The target is a bacterial BP74 N-terminal domain-containing protein.

Target sequence: MHRPNAPAFFAMTDTDGQPRFIIRIDRVETIEHARNILAGTEKQRIHVRGTIVKRPADYNPGWRYHLHPDSIEFFELSMEVCDAAIQYVEDHLEEVGGSTLPGCYWCPWSSRLVAEVTDEIET

Starting antibody Fv, numbered sequentially along each chain: VH: QVQLVQSGAEVKKPGSSVKVSCKASGGIFSIYGLSWVRQAPGQGLEWMGGISIELDLTNYAQKFQGRVTITADESSAYMELSSLRSEDTAVYYCATGDPDIDDPVRAYWGQGTLVTVSS VL: DIQMTQSPSTLSASVGDRVTITCRASQNVSSYFAWYQQKPGKAPNLLIYKVSTLYTGVPSRFSGSGSGTEFTLTISSLQPDDLATYYCQQRVALTTFGQGTKVEVK

A model of the two together, with the target as the first chain:
């Protein structure tokens, strides 16, 4: 019996330990990288980036937006050009894609993966 | 250790353009990128924009949108400001982060480039 | 844009004095907050990041505190070398700086 390389789901927070924001990752190598971050064996490329989708996702309750699963990657160094707090994006979502986060690219450098939540979501 | 060295002072006429360079050495410039901050005489610091080399992405403060262009090559960044006015007289700084700290703040700064706009 | 307002604009104090500079944000900036020092004729230097963490080489007489919209830089015992202008910075969205606080040593 083998489970397919099913999506995995991870929680991230920002510098203050809040809020909790759920991302979906479909690619096996990216899932493995995320698990290495949580295990502490990956210490360099630990920050999440991706493209904002300006509509809710069912796995990310409480937010009016989510990250496009296919766009998710990890990066090492901060780039103030696409950095914004999770709550700030929520509060200014109408402006995202204009001068705020052009192209809807988002690199929340202050964010940290804190847990895998795949089992919580698959209910 | 990262060092940022900027091009020399310039005197420009209103309506022209200026391009200031910033050469990085001793660091991981190609991953980190740079931001540009200016300071008019007797005034505070004003962020103009920045570039991420890793993401090949630029972003600009609303005030400068349409007049500023930031570019980079393997070891240098460039800031070009067009349609110069006397209010653009300022010292222009490039700045970057410290890869050894877990925060995107600007730890390394160039020496500054004075641009004077006068007729 | 998030506006950062410092007070006072200028202060004058004696060597050994405790100096306090405040910075108020127009919106909650959480802990996405830093202080810079700029000595006359020099580029700015990073002083404190994440509200209260001293950057490498910064003397322990400097400390930062606050959260949300109100932040404080404290110099516990002012030294002649602390003659500078101090700037706060938010980075919750892009970045903006405060207008600066000039510290003069009597």
């Amino acid at each position: 019996m083998h489970r397919p390389n099913a999506p995995a789901f991870f929680a991230m927070t920002d510098t203050d330990g809040q809020p909790r924001f759920i991302i979906r990752i479909d690619r096996v190598e990216t899932i493995e990288h995320a698990r290495n971050i949580l295990a502490g064996t990956e210490k360099q490329r630990i920050h999440v980036r991706g493209t904002i989708v300006k509509r809710p996702a069912d796995y990310n309750p409480g937010w009016r937006y989510h990250l496009h699963p296919d766009s998710i990657e990890f990066f090492e160094l901060s780039m103030e050009v696409c950095d914004a707090a999770i709550q700030y994006v929520e509060d200014h979502l109408e402006e995202v894609g204009g001068s705020t986060l052009p192209g809807c690219y988002w690199c929340p450098w202050s964010s940290r993966l804190v847990a895998e939540v795949t089992d919580e979501i698959e209910t | 250790q990262v060092q940022l060295v900027q091009s020399g002072a310039e005197v420009k006429k209103p309506g022209s353009s200026v391009k200031v360079s910033c050469k990085a050495s001793g660091g991981i410039f190609s991953i980190y990128g740079l931001s540009w901050v200016r300071q008019a005489p007797g005034q505070g610091l004003e962020w103009m924009g920045g570039i991420s080399i890793e993401l090949d992405l630029t972003n600009y403060a609303q005030k400068f949108q349409g007049r500023v262009t930031i570019t980079a090559d393997e070891s240098s960044a460039y800031m070009e400001l067009s349609s110069l006015r006397s209010e653009d007289t300022a010292v222009y700084y490039c700045a970057t982060g410290d890869p050894d700290i877990d925060d995107p703040v600007r730890a390394y700064w160039g020496q500054g480039t004075l641009v004077t706009v006068s007729s | 844009d998030i506006q950062m307002t410092q007070s006072p604009s200028t202060l004058s104090a004696s060597v050994g004095d405790r100096v306090t500079i405040t910075c108020r944000a127009s919106q909650n900036v959480s802990s996405y907050f830093a202080w810079y020092q700029q000595k006359p004729g020099k580029a700015p230097n990073l002083l404190i990041y994440k509200v209260s963490t001293l950057y490498t080489g910064v003397p322990s007489r400097f400390s930062g505190s606050g959260s949300g919209t109100e932040f404080t830089l404290t110099i516990s015992s002012l030294q002649p070398d602390d003659l500078a202008t101090y700037y706060c910075q938010q980075r919750v969205a892009l970045t903006t700086f405060g207008q600066g606080t000039k510290v003069e040593v009597k």

All structures and binding outcomes here are computed predictions, not measurements.

## Candidate 1: heavy S35P

Is predicted binding worse or better with heavy S35P? Better. In CDR-H1, heavy Ser35 hydrogen-bonds to target Glu80. Proline gives up that bond but rests against target Met79 and Glu80. Elsewhere, heavy Ser52 and light Leu94 pick up target Val81, and heavy Leu55 reaches target Phe75. The added packing plausibly outweighs the lost bond, and this design becomes the incumbent.

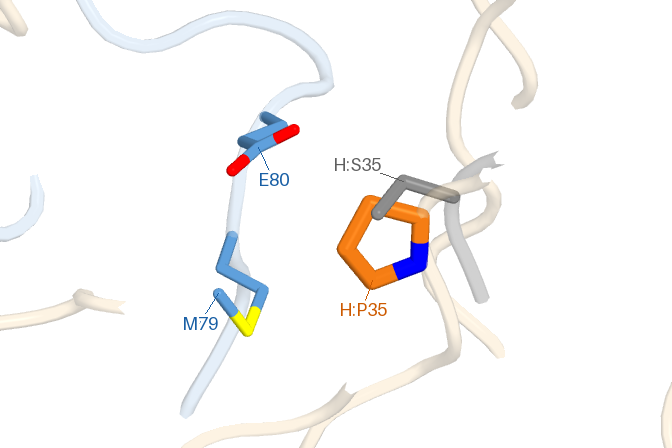
Heavy S35P beside target Met79 and Glu80, with the old side chain gray, the new one orange and target residues blue. The close-ups each come from a single predicted structure, whose polar contacts are dashed; the text counts only contacts that most of the models share.

## Candidate 2: heavy P35M/light A93I

Would you expect heavy P35M/light A93I to loosen the binder's hold? Yes, the modelled hold loosens. Heavy Met35 only grazes target Glu80, while light Ile93 in CDR-L3 keeps alanine's contact with target Tyr88. Heavy Trp47 loses its hydrogen bond and packing with target Glu80, and light Arg91 its salt bridge to target Asp83. Methionine may be too long here, though either substitution could be responsible. Neither is kept.

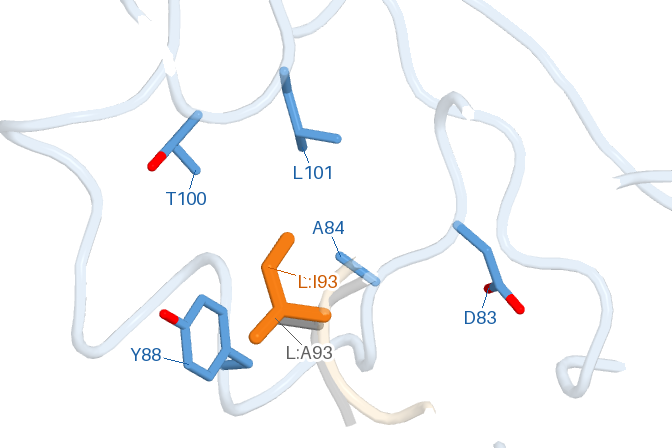
Light A93I with target Asp83, Ala84 and Tyr88.

## Candidate 3: heavy E54H

With heavy E54H, would you call the result a stronger or weaker binder? Weaker, by prediction. In CDR-H2, heavy Glu54 lies against target Phe75 and Glu76 and hydrogen-bonds to the backbone of target Glu76 and Leu77. Histidine finds no lasting contact, perhaps because its ring cannot reproduce the carboxylate's hydrogen bonds. Glutamate stays.

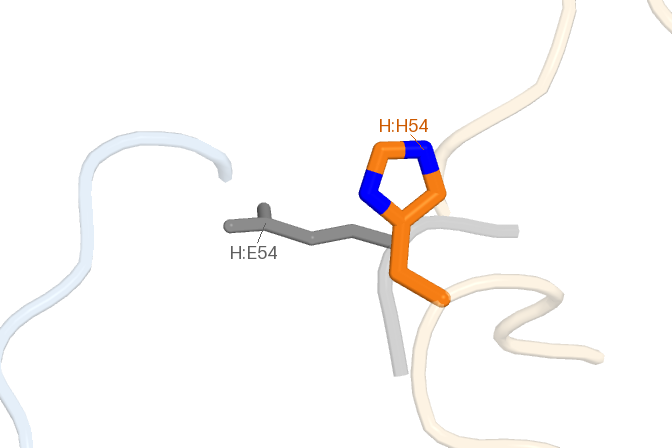
Heavy E54H, with the old binder laid onto the new pose and no target residue near enough to draw.

## Candidate 4: heavy E54P/L55P

What is the predicted effect of heavy E54P/L55P on binding? Strongly negative. Heavy Pro54 loses glutamate's bonds to the target backbone and only brushes target Met79. Heavy Pro55 trades leucine's contacts with target Arg49, Phe75 and Cys107 for Met79 alone. Light Leu94 also loses a backbone hydrogen bond to target Asp83. Consecutive prolines may force CDR-H2 into an unsuitable shape, and the incumbent stands.

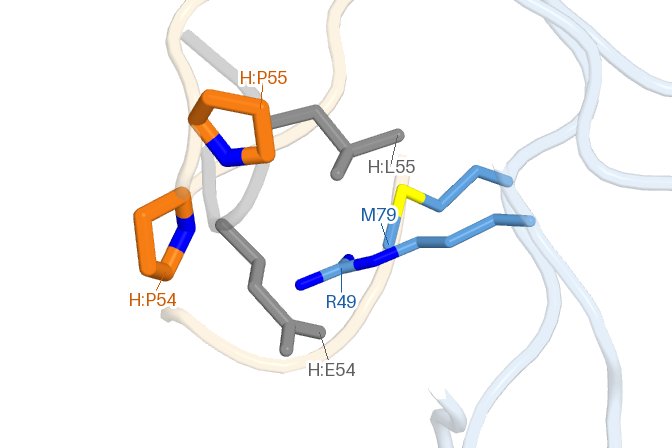
Heavy E54P/L55P near target Arg49 and Met79, with the old binder laid onto the new pose.

## Candidate 5: heavy G50L/L57V

Does binding get worse or better with heavy G50L/L57V? Far worse, in the prediction. Both CDR-H2 residues start with only marginal contacts, heavy Gly50 to target Glu80 and Val81, and heavy Leu57 to target Val81 and Cys82. The variant cannot be placed reliably on the target, so there are no new contacts to interpret. Leucine may not fit where glycine sits, but that is a guess. Both substitutions are dropped.

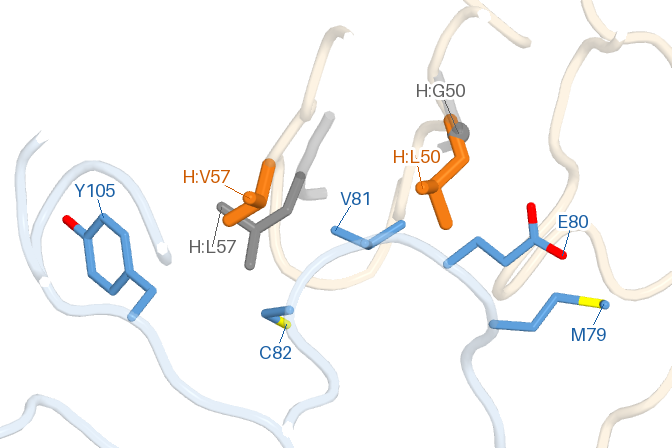
Heavy G50L/L57V laid onto the earlier design's pose, near target Glu80, Val81 and Cys82.

## Candidate 6: heavy L55Y/light R91H

Is heavy L55Y/light R91H likely to loosen the grip? Yes, it is predicted to. Heavy Tyr55 keeps target Arg49 and exchanges target Phe75 and Cys107 for Met79, Cys82 and Tyr105. In CDR-L3, light His91 forfeits arginine's salt bridge to target Asp83 and finds no stable partner. Histidine is shorter and mostly uncharged, which makes it a suspect, though the tyrosine may contribute. Neither carries forward.

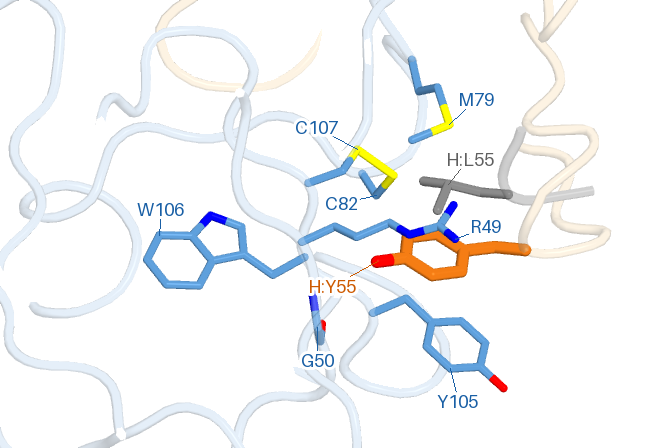
Heavy L55Y among target Arg49, Met79, Cys82 and Tyr105, with the old binder laid onto the new pose.

## Candidate 7: heavy S52T

Would heavy S52T make a stronger or weaker binder? A weaker one, as modelled. In CDR-H2, heavy Ser52 touches target Val81, whereas threonine meets target Met79. Heavy Glu54 gains a salt bridge to target Arg49 but leaves target Phe75 and the Glu76 backbone. One extra methyl group seems enough to shift the loop, and serine stays.

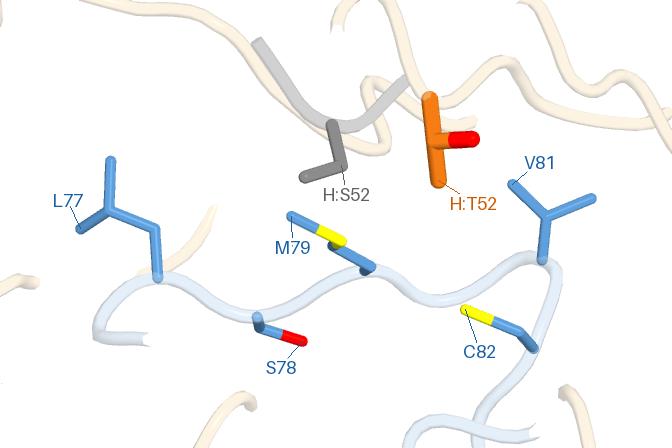
Heavy S52T with target Met79 and Val81.

## Candidate 8: heavy S52I

What is the computed effect of heavy S52I on binding? Negative. Isoleucine preserves serine's contact with target Val81, and heavy Leu55 and Leu57 gain packing. However, heavy Glu54 again loses target Phe75 and its bond to Glu76, and heavy Trp47 stops packing against target Glu80. The branched side chain may disturb its neighbors, and it is not kept.

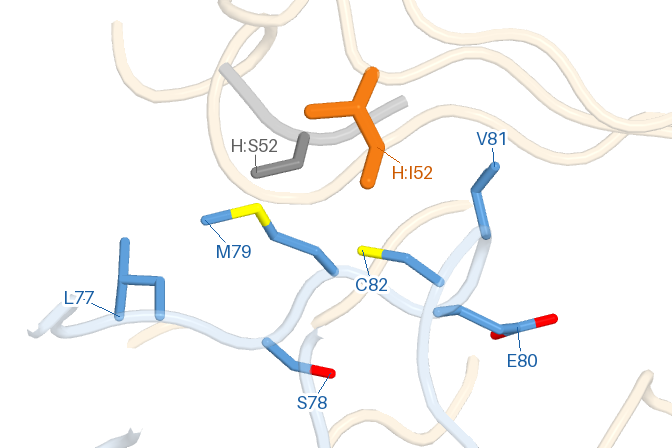
Heavy S52I with target Met79, Glu80 and Val81.

## Candidate 9: heavy E54S/R106S

Is binding expected to be worse or better with heavy E54S/R106S? Worse. Heavy Ser54 holds none of glutamate's contacts. In CDR-H3, heavy Arg106 forms a salt bridge with target Glu80, which serine scarcely reaches. Both positions lose length and charge, so either could account for the decline. The incumbent remains.

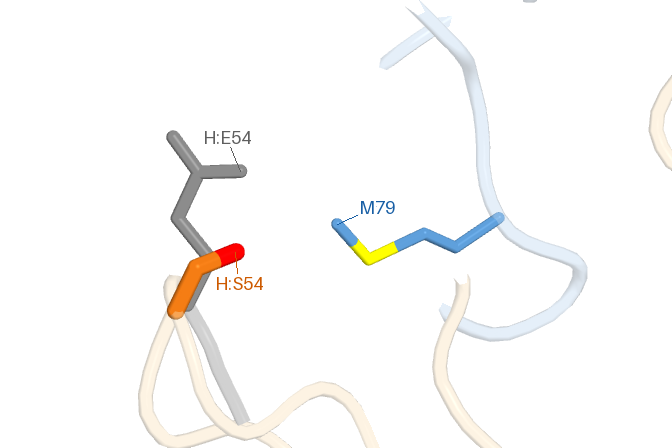
Heavy E54S near target Met79, with the old binder laid onto the new pose.

## Candidate 10: heavy P104G

Would you expect heavy P104G to loosen the hold? No, the predicted hold is about the same. Heavy Pro104 in CDR-H3 sits against target Met79 and Trp109, which glycine only skims. Light Tyr32 gains a hydrogen bond to target Ser110, while light Ile2 leaves target Tyr88. The new bond may offset the lost packing, but without a gain, proline stays.

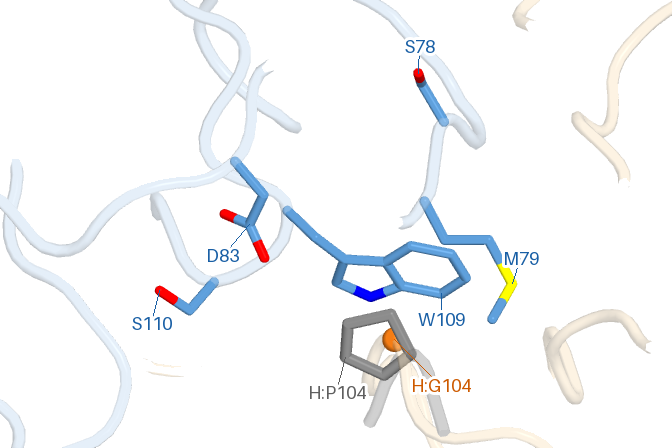
Heavy P104G with target Met79, Trp109 and Ser110.

## Candidate 11: light Y32G

If light Y32G is made, is the binder stronger or weaker? It is predicted to be weaker. In CDR-L1, light Tyr32 hydrogen-bonds to target Asp14 and lies against target Ala85 and Ser110. Glycine, with neither ring nor hydroxyl, keeps none of this, which probably explains the decline. Heavy Glu54 also slips from target Phe75 and Glu76. Tyrosine is retained.

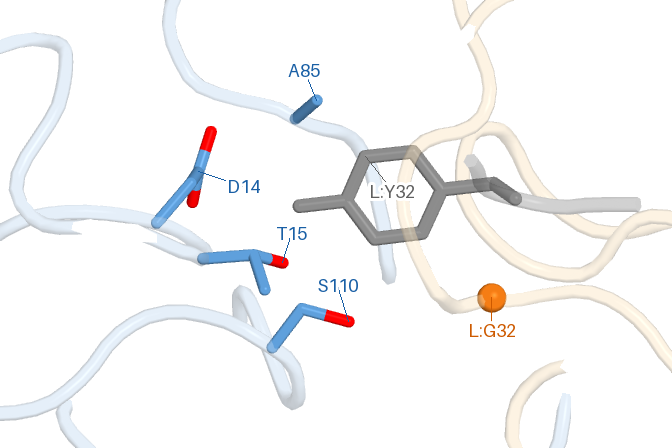
Light Y32G with target Asp14, Thr15, Ala85 and Ser110.

## Candidate 12: heavy S52L

What verdict describes the modelled effect of heavy S52L on binding? Negative. Leucine contacts target Met79 instead of Val81, and heavy Glu54 trades target Phe75 and Glu76 for Arg49. Threonine, isoleucine and leucine all fare worse than serine, suggesting limited room at heavy position 52. The incumbent is unchanged.

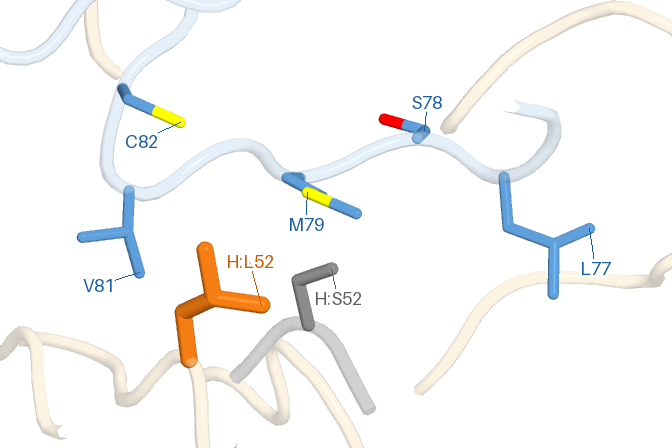
Heavy S52L with target Met79 and Val81.

## Candidate 13: light A93F

Is predicted binding worse or better with light A93F? Neither; it is about the same. Light Phe93 keeps alanine's contact with target Tyr88 and adds target Ala84 and Thr100. Light Tyr32 gains target Thr15, while heavy Leu55 loses target Phe75. There appears to be room for a ring but no net reward, so alanine stays.

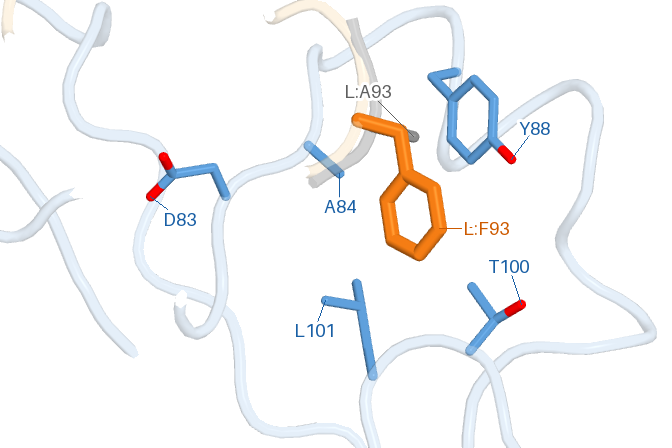
Light A93F with target Ala84, Tyr88 and Thr100.

## Candidate 14: heavy I51V/T58Y

Would you expect heavy I51V/T58Y to loosen the hold? No, it is predicted to tighten it. Both CDR-H2 positions only graze target Val81 before and after, with heavy Tyr58 also brushing target Pro102, so their own contacts do not explain the gain.

Around them, heavy Ser52 and Leu55 pick up target Met79, and heavy Glu54 pairs with target Arg49. Heavy Tyr32 leaves target Leu77, and heavy Pro35 leaves target Met79 and Glu80. The pair may reseat the loop, though similar shifts appear in poorer candidates. Neither substitution can be credited alone, and both are kept.

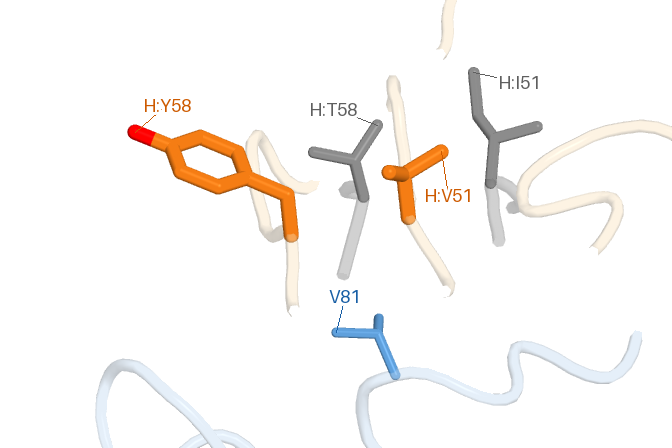
Heavy I51V/T58Y with target Val81.

## What the predictions favor

The best design carries heavy S35P/I51V/T58Y and is predicted to bind far better than the start.

Its sequence: VH: QVQLVQSGAEVKKPGSSVKVSCKASGGIFSIYGLPWVRQAPGQGLEWMGGVSIELDLYNYAQKFQGRVTITADESSAYMELSSLRSEDTAVYYCATGDPDIDDPVRAYWGQGTLVTVSS VL: DIQMTQSPSTLSASVGDRVTITCRASQNVSSYFAWYQQKPGKAPNLLIYKVSTLYTGVPSRFSGSGSGTEFTLTISSLQPDDLATYYCQQRVALTTFGQGTKVEVK

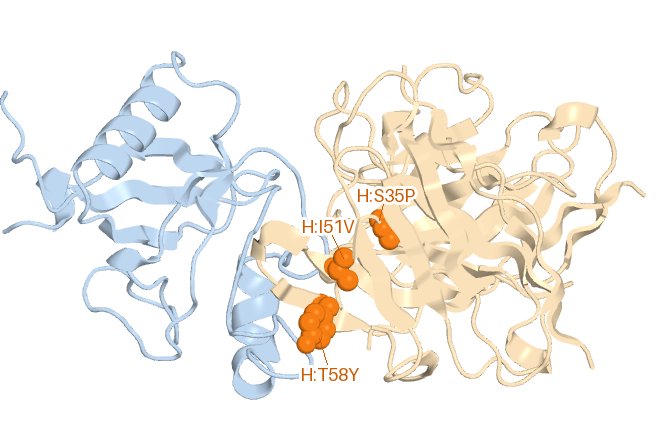
The whole final complex, with the target pale blue, the binder pale orange and the side chains of heavy S35P/I51V/T58Y as orange spheres.

The predictions favor long, charged side chains opposite the target's charges: heavy Arg106 at target Glu80 and light Arg91 at target Asp83. Heavy Trp47 and light Thr95 add hydrogen bonds to target Glu80, and heavy Asp102 pairs with target Arg112. Glutamate is preferred at heavy 54, although its partner changes from the target backbone to target Arg49.

Nonpolar packing supports these pairs. Heavy Leu55 and Leu57 together cover target Met79, Val81, Cys82 and Tyr105. The ring of light Tyr32 meets target Ala85 and Ser110, while light Val92 and Ala93 meet target Tyr88. Glycine at heavy 104 and phenylalanine at light 93 are tolerated without benefit.

Overall, the predictions favor proline at heavy 35, valine at heavy 51 together with tyrosine at heavy 58, and a small serine at heavy 52. They disfavor enlarging that serine or stripping light Tyr32 of its side chain. On the less certain evidence of paired substitutions, they also argue against bulk at heavy 50, prolines at heavy 54 and 55, and giving up either heavy Arg106 or light Arg91.